# Side-chain recognition between a minibinder and TnsA

The target was the heteromeric transposase endonuclease subunit TnsA from Burkholderiales.

Target sequence: MTRRRYAFDEDRTQRFLAEGRGTGEGPSYRPWLQIQDVSSIGRSHRPYGIKTQREHHLLSDGEWKSFLRLEADAKVLDIWEQFPMDRLETFRLAHKLGIKHPITLDGTPYVMTLDFVVTTSIPRGPRLIPYTFKYSPALLSARDEELLVIARAFCEASGMRLRLIDEEFFDEPFILNYDFVRACDDISQFAFYQEVNAVAIMEALAREIALGSDDTMLRTCRVLAGTFETESSIVYQIAMHMVSRGVLRVDLSSPNGLERLPLSAYTAVFQDLRRTA

Starting binder sequence: LMERIMEKLEKLNRRELKNVYTQVKAHLRMISDDDDDDDDDDDDDDDDDDVKETKRFLRRILKFIKKLIKQNQ

The two are predicted to dock like this:
């Protein structure tokens, strides 16, 4: 049975292994494939992970949107994108299953990857959940289905259950809202930070939200900007910082911008705002 | 003016560029919602043109920042 060849050679595989790709956790995790390693990517993304404290290498819009959805989940503790499976194990499993394993240009086994392996908090302790993203999985080629069978077998042999996710894993309002909210997670490096009393502004926002006004977040930001002699955009970034830190709750799937929502759509969670700043 | 802004942005690192991007987006959100403008027809046309011009200016800045972030990959 002839093995398929990929535009990846054994020297590159050995170099990646020597670099410790696929090892580490949190800030020290190194993905197998990185943006600079692939020559023909239409839409790649390099977000900084607020939970993982590192830059992520996401090779498509689907991977990027999946990452945002995963990061936003309160139970998610760590996210390993482009996770390399042990190629000797996938090769053995493919043989057992009667499936042709992908091969390098040199005829050696190609390192297959999972799009994500995610550390998730559950009552019994952290658990690893592997994910693979596929657009419109009902339309997968027979070859793509074969490769998924190998990946499932690898996950099962490793005590994990592979989850196939698609475009229904996320929704566009959520992606747009969370992408901005997460960008405000650390405002300490923003130019305005040394020029405003962020704690006082956060206290004022929490108070207005507790009153449950029908005024929009936008109008509230304009009023408070006047009170604190600053810009409404600065007040808004502080409000979104509070959402990212979990001090304010709001439905991130709201189809209109978060600034257009009434304050009654927000909930203040009382905690020490000095720690949030 | 635009050329001076672009020159200054070219000196920023990836983190600084992302921070400026966020701040410009926040500003756009505060001027893009016309709900504070009543549906009052009294005296609006010149104000609308100034707002549209400001939005175009800020969107050009956002485009340029995205280009710089992509080049620094």
């Amino acid at each position: 049975m002839t093995r398929r060849r990929y535009a990846f050679d054994e020297d590159r595989t050995q170099r990646f292994l020597a670099e410790g790709r696929g090892t580490g956790e949190g800030p020290s995790y190194r993905p197998w494939l990185q943006i600079q390693d692939v020559s023909s990517i239409g839409r790649s993304h390099r977000p900084y992970g607020i939970k993982t404290q590192r830059e992520h290498h996401l090779l498509s819009d689907g991977e990027w949107k999946s990452f945002l959805r995963l990061e936003a989940d309160a139970k998610v503790l760590d996210i390993w994108e482009q996770f390399p499976m042990d190629r000797l194990e996938t090769f053995r499993l493919a043989h057992k299953l009667g499936i042709k394993h992908p091969i390098t240009l040199d005829g050696t086994p190609y390192v297959m990857t999972l799009d994500f392996v995610v550390t998730t908090s559950i009552p019994r302790g952290p658990r690893l959940i592997p994910y693979t993203f596929k657009y419109s999985p009902a339309l997968l080629s027979a070859r793509d289905e074969e490769l998924l069978v190998i990946a499932r077998a690898f996950c099962e042999a490793s005590g994990m259950r592979l989850r196939l996710i698609d475009e229904e894993f996320f929704d566009e309002p959520f992606i747009l809202n969370y992408d901005f909210v997460r960008a405000c997670d650390d405002i300490s490096q923003f130019a305005f930070y040394q020029e405003v009393n962020a704690v006082a502004i956060m206290e004022a926002l929490a108070r207005e939200i507790a009153l449950g006004s029908d005024d929009t977040m936008l109008r509230t930001c304009r009023v408070l900007a006047g009170t604190f002699e600053t810009e409404s955009s600065i007040v808004y970034q502080i409000a979104m910082h509070m959402v990212s830190r979990g001090v304010l709750r709001v439905d991130l799937s709201s189809p209109n911008g978060l600034e257009r929502l009434p304050l009654s759509a927000y909930t203040a969670v009382f905690q020490d705002l000095r720690r949030t700043a | 003016l635009m050329e001076r802004i672009m020159e200054k942005l070219e000196k920023l690192n990836r983190r600084e560029l992302k921070n400026v991007y966020t701040q410009v987006k926040a500003h756009l959100r505060m001027i893009s919602d016309d709900d504070d403008d009543d549906d009052d027809d009294d005296d609006d046309d010149d104000d609308d043109d100034d707002v549209k011009e400001t939005k175009r200016f800020l969107r050009r800045i956002l485009k340029f920042i995205k280009k710089l972030i992509k080049q620094n990959q």

All structures and binding effects were evaluated in silico rather than measured.

## The binder's acidic loop

The first candidate carried D35N, and its predicted hold on the target was essentially unchanged. D35, in the binder's acidic loop, had no persistent partner, and the neutral asparagine only grazed the target's R260. A salt bridge between binder R15 and target D186 also disappeared, at no evident net cost. The starting design remained the baseline.

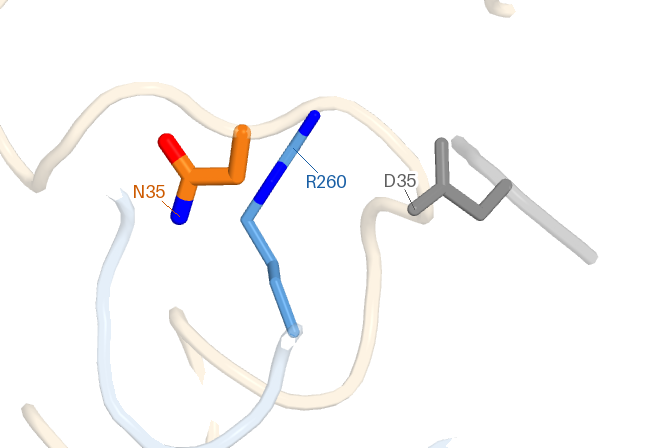
D35N near target R260, with the old binder laid onto the new pose, the old side chain in gray, the new one in orange and target residues in blue. The close-ups each come from a single predicted structure, whose polar contacts are dashed; the description keeps to bonds found in a majority of the models.

Modeling suggested that, upon D33W, the binder retained about the same affinity. The loop aspartate had formed a salt bridge with the target's R260, whereas tryptophan merely brushed that residue and L218. Either the bridge contributed little, as is common for exposed ion pairs, or the ring made up for it. The replacement was not kept.

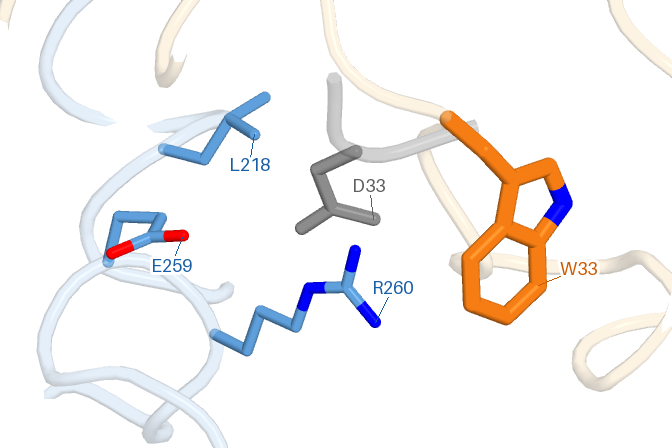
D33W with target residues L218, E259 and R260.

## Helix 2 and the target's helical face

Given H27K, the model expected improved binding. The histidine, on the binder's helix 2, had made only glancing contact with the target's S233. Lysine lay against that serine and formed a salt bridge with target E231, suggesting that its reach and positive charge suited the site. Binder A26 also settled against S233, while the bridge from binder R15 to target D186 was lost. This candidate became the baseline.

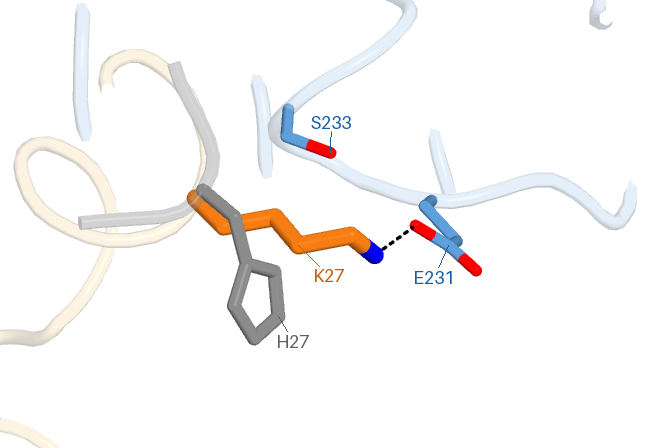
H27K with target residues E231 and S233.

In the M30F variant, the predicted hold on the target was weaker. Binder M30 had nestled among the target's L218, S232, S233, Y236 and E259, its backbone hydrogen-bonded to R222. Phenylalanine preserved these contacts and added target C221, and binder Q23 gained a hydrogen bond to the backbone of target A191. However, binder A26 and K27 no longer rested on S233. The rigid ring may have fitted the pocket only by shifting the helix, and methionine was retained.

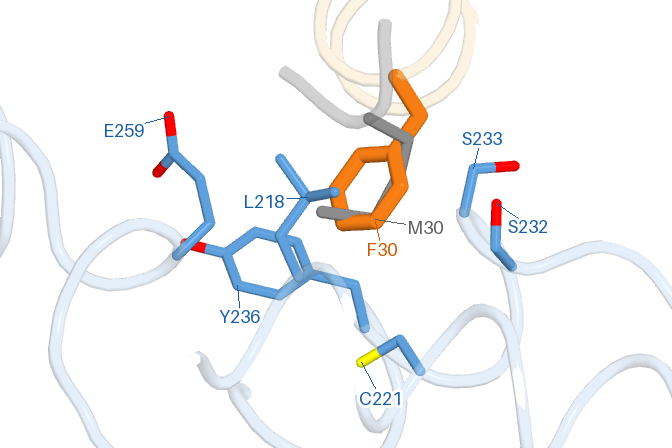
M30F among target residues L218, C221, S232, S233, Y236 and E259.

Modeling suggested that, upon N19D/A26W/S32D, the binder lost much of its affinity. No reliable bound structure emerged, leaving no new contacts to interpret. In the baseline, binder N19 leaned on target F190, A26 sat against target F180, S233 and Q237, and the loop residue S32 skimmed target L218 and R222. Tryptophan could have overcrowded the alanine's site, but the added negative charges could also have been responsible. The baseline stood.

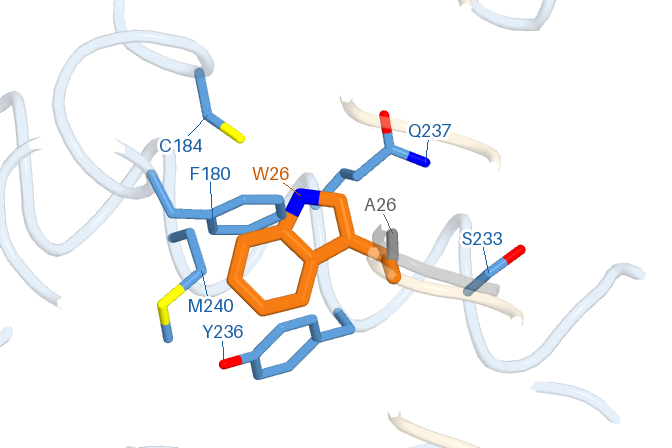
A26W laid onto the earlier design's pose, with target residues including F180, S233, Y236 and Q237.

Given K25R, the model expected largely unaltered binding. The lysine on helix 2 had rested against the target's F180, and arginine did the same while adding a salt bridge to D179. The extra ion pair brought no evident benefit, perhaps because it scarcely repaid the cost of displacing water from the charges. Lysine stayed in the baseline.

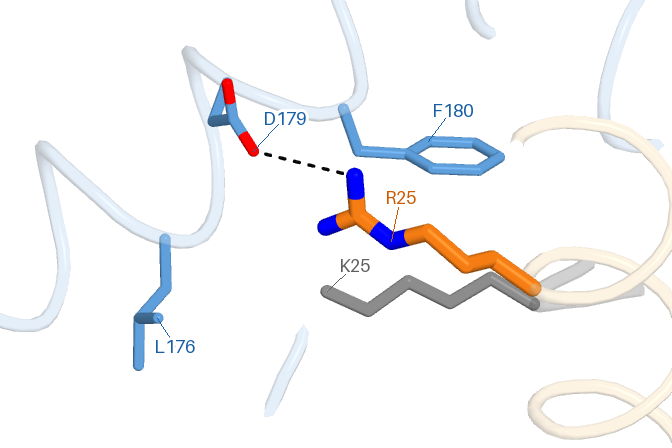
K25R with target residues L176, D179 and F180.

In the R14F/M30F/S32E variant, the predicted hold was far weaker. Binder R14 had formed a salt bridge with target E55 and, despite their like charges, lain against target R46 and hydrogen-bonded to its backbone. F14 kept only a faint contact with R46. F30 occupied the pocket but lost target E259 and the backbone bond to R222, and E32 found no lasting partner. Binder K18 also lost its bond to the R46 backbone, and binder A26 and K27 lost their packing against S233. The decline exceeded that of M30F alone, implicating one or both of the other replacements, and none was kept.

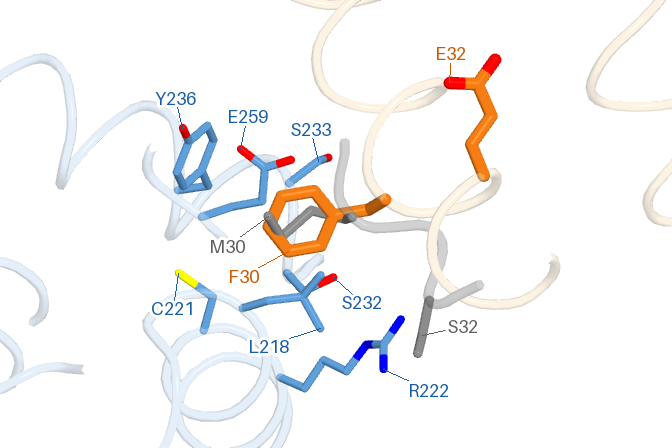
M30F and S32E with target residues including L218, R222, Y236 and E259.

Modeling suggested that, upon A26G/K27R/R29E, affinity fell sharply, and the binder could not be placed with confidence. Glycine removed the methyl group that had faced the target's F180 and is also a poor helix former. Binder R29 had lain along target F180, Y236 and E259, so glutamate there risked repulsion from E259. Arginine at 27 at least preserved the charge facing target E231. These effects could not be separated, and the baseline was unchanged.

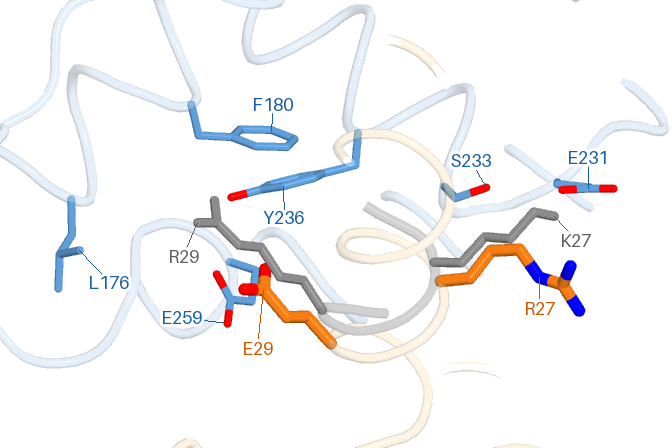
R29E and K27R laid onto the earlier design's pose, with target residues including F180, E231, Y236 and E259.

Given M30E, the model expected greatly diminished binding. It found no dependable bound arrangement, and here a single replacement accounted for the loss. Methionine had offered a flexible, nonpolar chain to the pocket lined by the target's L218 and Y236. A carboxylate would probably be costly to bury there, especially near target E259. The candidate was set aside.

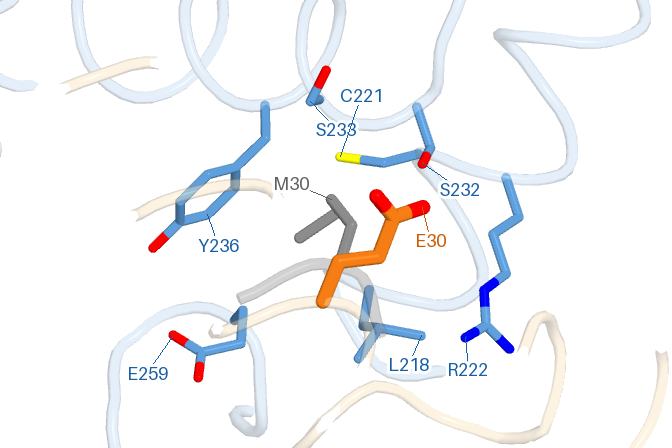
M30E laid onto the earlier design's pose, with target residues including L218, R222, Y236 and E259.

## The central pocket and its neighboring loop

In the S32P variant, the predicted hold was about the same. The binder's serine, just beyond helix 2, had only skirted the target's L218 and R222, whereas proline pressed against R222. At the binder's C-terminus, Q73 lost a hydrogen bond to the backbone of target S44. The changes may have offset each other, or both may have been minor. Serine was retained.

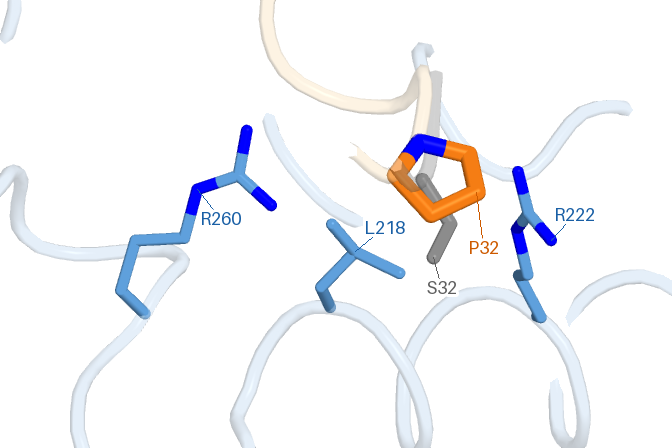
S32P with target residues L218, R222 and R260.

Modeling suggested that, upon N19W/A26V/M30W, the binder suffered a large loss of affinity. No credible complex was obtained. All three replacements enlarged helix 2 side chains that already met the target: position 19 at F190, position 26 at F180, S233 and Q237, and position 30 in the pocket. Crowding was plausible, particularly since the smaller phenylalanine had been unfavorable at 30, but no one replacement could be blamed. The baseline stood.

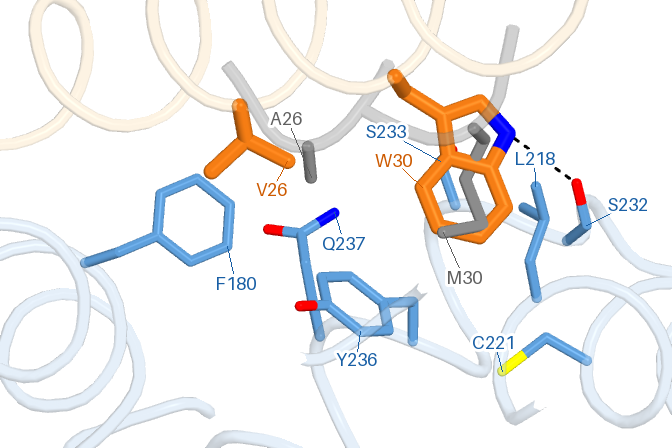
M30W and A26V with target residues including F180, L218, S233, Y236 and Q237.

Given R29W/S32V/Q73T, the model expected diminished binding. Tryptophan at 29 kept the target's F180 and Y236 but lost the arginine's contact with E259, and valine at 32 made only marginal contact with target R222 and R260. Binder Q73 had hydrogen-bonded to the side chain and backbone of target S44, whereas the shorter threonine just grazed R46. The lost polar contacts at either site could explain the result, and the candidate was dropped.

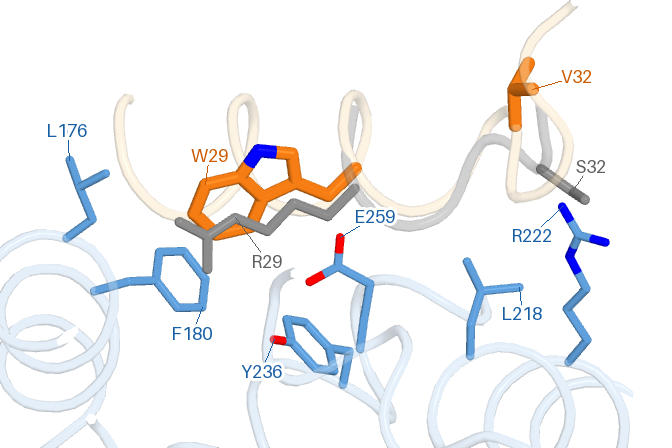
R29W and S32V with target residues including F180, R222, Y236 and E259.

In the K18P/Q23A/M30R variant, the predicted hold was much weaker, and the binding geometry was uncertain. Proline, which tends to break helices, replaced the lysine that had bonded to the backbone of target R46. Alanine removed most of a side chain that had met target F190 and Q237, and arginine brought a bulky charged group to the methionine's pocket. Any of these could have been damaging, and none was carried forward.

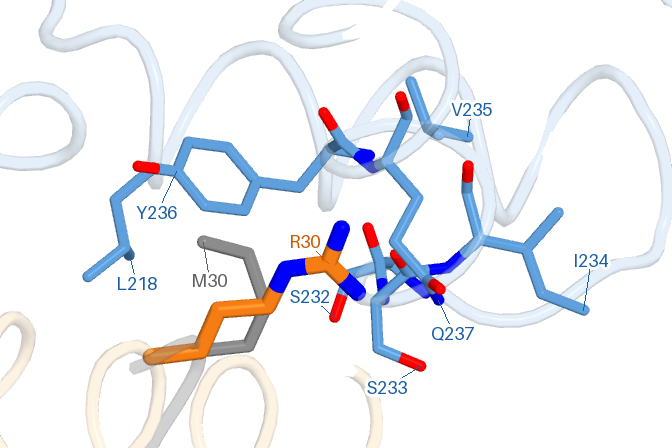
M30R laid onto the earlier design's pose, with target residues including L218, S232, S233 and Y236.

Modeling suggested that, upon K25V/A26Y/M30L, affinity dropped steeply. Again there was no trustworthy bound structure. Valine shortened the side chain that had reached the target's F180, and tyrosine put a large ring in the alanine's place beside it. Leucine kept position 30 nonpolar but introduced branching. A clash at 26 was a reasonable guess, although the combination left the effect of leucine alone unknown. The baseline was retained.

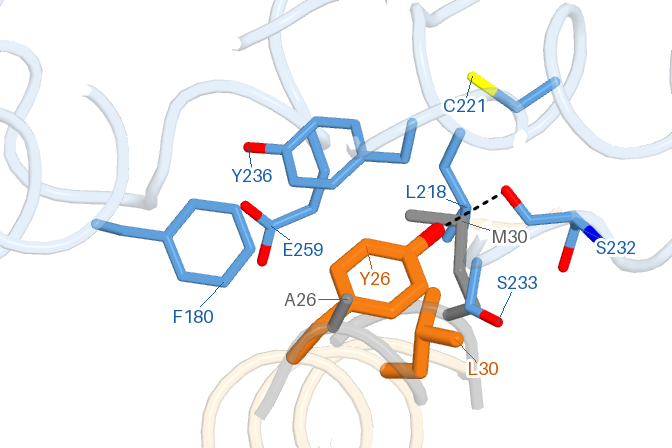
A26Y and M30L with target residues including F180, L218, S233 and Y236.

Given K18Q/M30Q/D34Q, the model expected severely diminished binding and offered no convincing placement. Binder D34 had lacked a stable target contact, so the other two positions were likelier causes. Glutamine at 18 removed a positive charge from the side chain bonded to the target's R46 backbone. At 30, it approximated methionine's length but presented a polar amide to target L218 and Y236. The candidate was not kept.

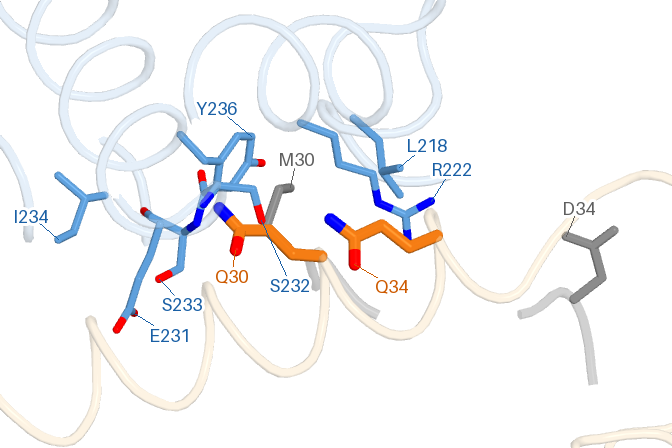
M30Q and D34Q laid onto the earlier design's pose, with target residues including L218, R222, S232 and Y236.

## The flanks of helix 2 and the C-terminus

In the A26T/K27H/S32E variant, the predicted hold was markedly weaker. Threonine kept the alanine's contacts and reached the target's Y236, while binder R29 lost touch with that tyrosine. The return to histidine at 27 gave up the salt bridge with target E231, and E32 had no consistent partner. Undoing H27K probably explained part of the decline, with crowding at 26 or the added acid possibly contributing. The baseline stood.

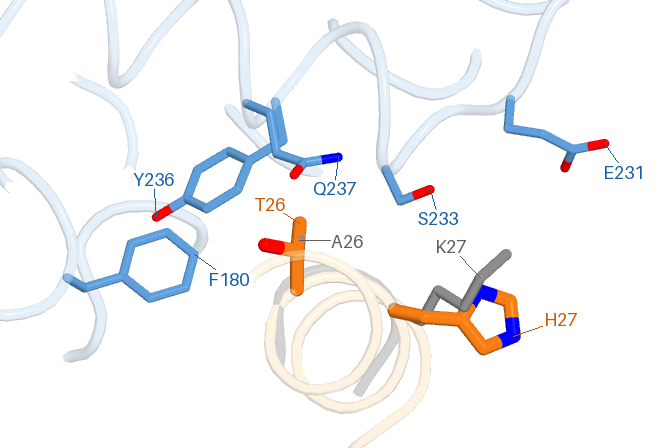
A26T and K27H with target residues F180, E231, S233, Y236 and Q237.

Modeling suggested that, upon N19L/K25M/Q73L, the binder gained affinity. Leucine at 19 kept the asparagine's contact with target F190 and extended to Q189, and methionine at 25 covered target F180 without lysine's charge. The terminal leucine gave up glutamine's hydrogen bonds to target S44 but nestled against I35, S44 and R46, bonding to R46 through its own backbone. Binder R15 gained a hydrogen bond to target Q189, and binder K70 one to the S44 backbone. Better burial of nonpolar surface was a plausible explanation, though no replacement could be credited individually. All three entered the baseline.

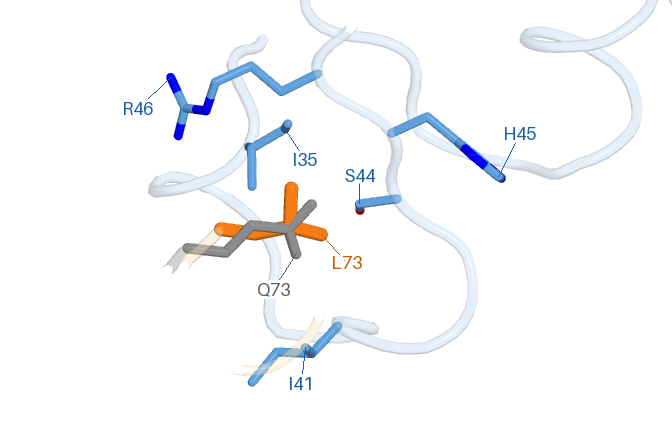
Q73L with target residues I35, I41, S44, H45 and R46.

## What the predictions favor at the TnsA surface

The best design overall carried N19L/K25M/H27K/Q73L. It was predicted to bind far better than the starting design, with a confidently modeled interface.

Its sequence was: LMERIMEKLEKLNRRELKLVYTQVMAKLRMISDDDDDDDDDDDDDDDDDDVKETKRFLRRILKFIKKLIKQNL

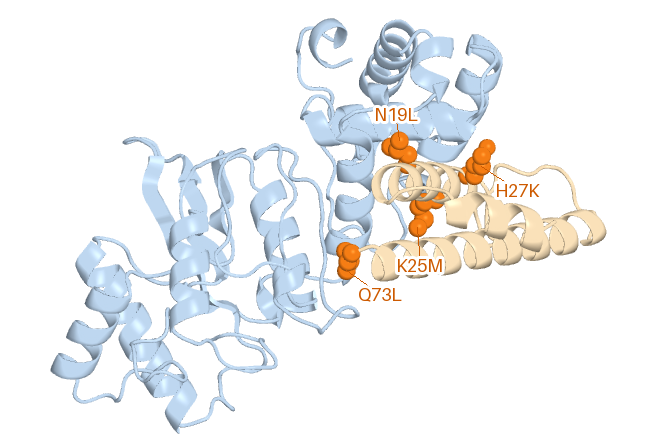
The whole final complex, with the target in pale blue, the binder in pale orange and side chains that differ from the start as orange spheres.

The predictions favored an interface carried mainly by the binder's helix 2. At its center, the flexible, nonpolar M30 filled the pocket formed by target L218, C221, S232, S233, Y236 and E259. Binder A26 and T22 fitted against target F180, with T22 and Q23 also meeting F190. Every candidate that altered position 26 or 30 fared worse, although only M30F and M30E were isolated.

Around this core, the model favored positive charge at 27, facing target E231. The best design also retained binder R14 and R29, paired with target E55 and E259, and K18, bonded to the R46 backbone. Nonpolar side chains at 19, 25 and 73 were favored as a set, facing target F190, F180 and the patch around I35 and R46, respectively.

The predictions argued against an acid or an aromatic ring at 30 and, less directly, against bulk or glycine at 26 and loss of the basic residues at 14, 18 and 29. Single replacements at loop positions 32, 33 and 35 made little difference, as did an added salt bridge at 25, so an extra contact was not in itself enough to improve predicted binding.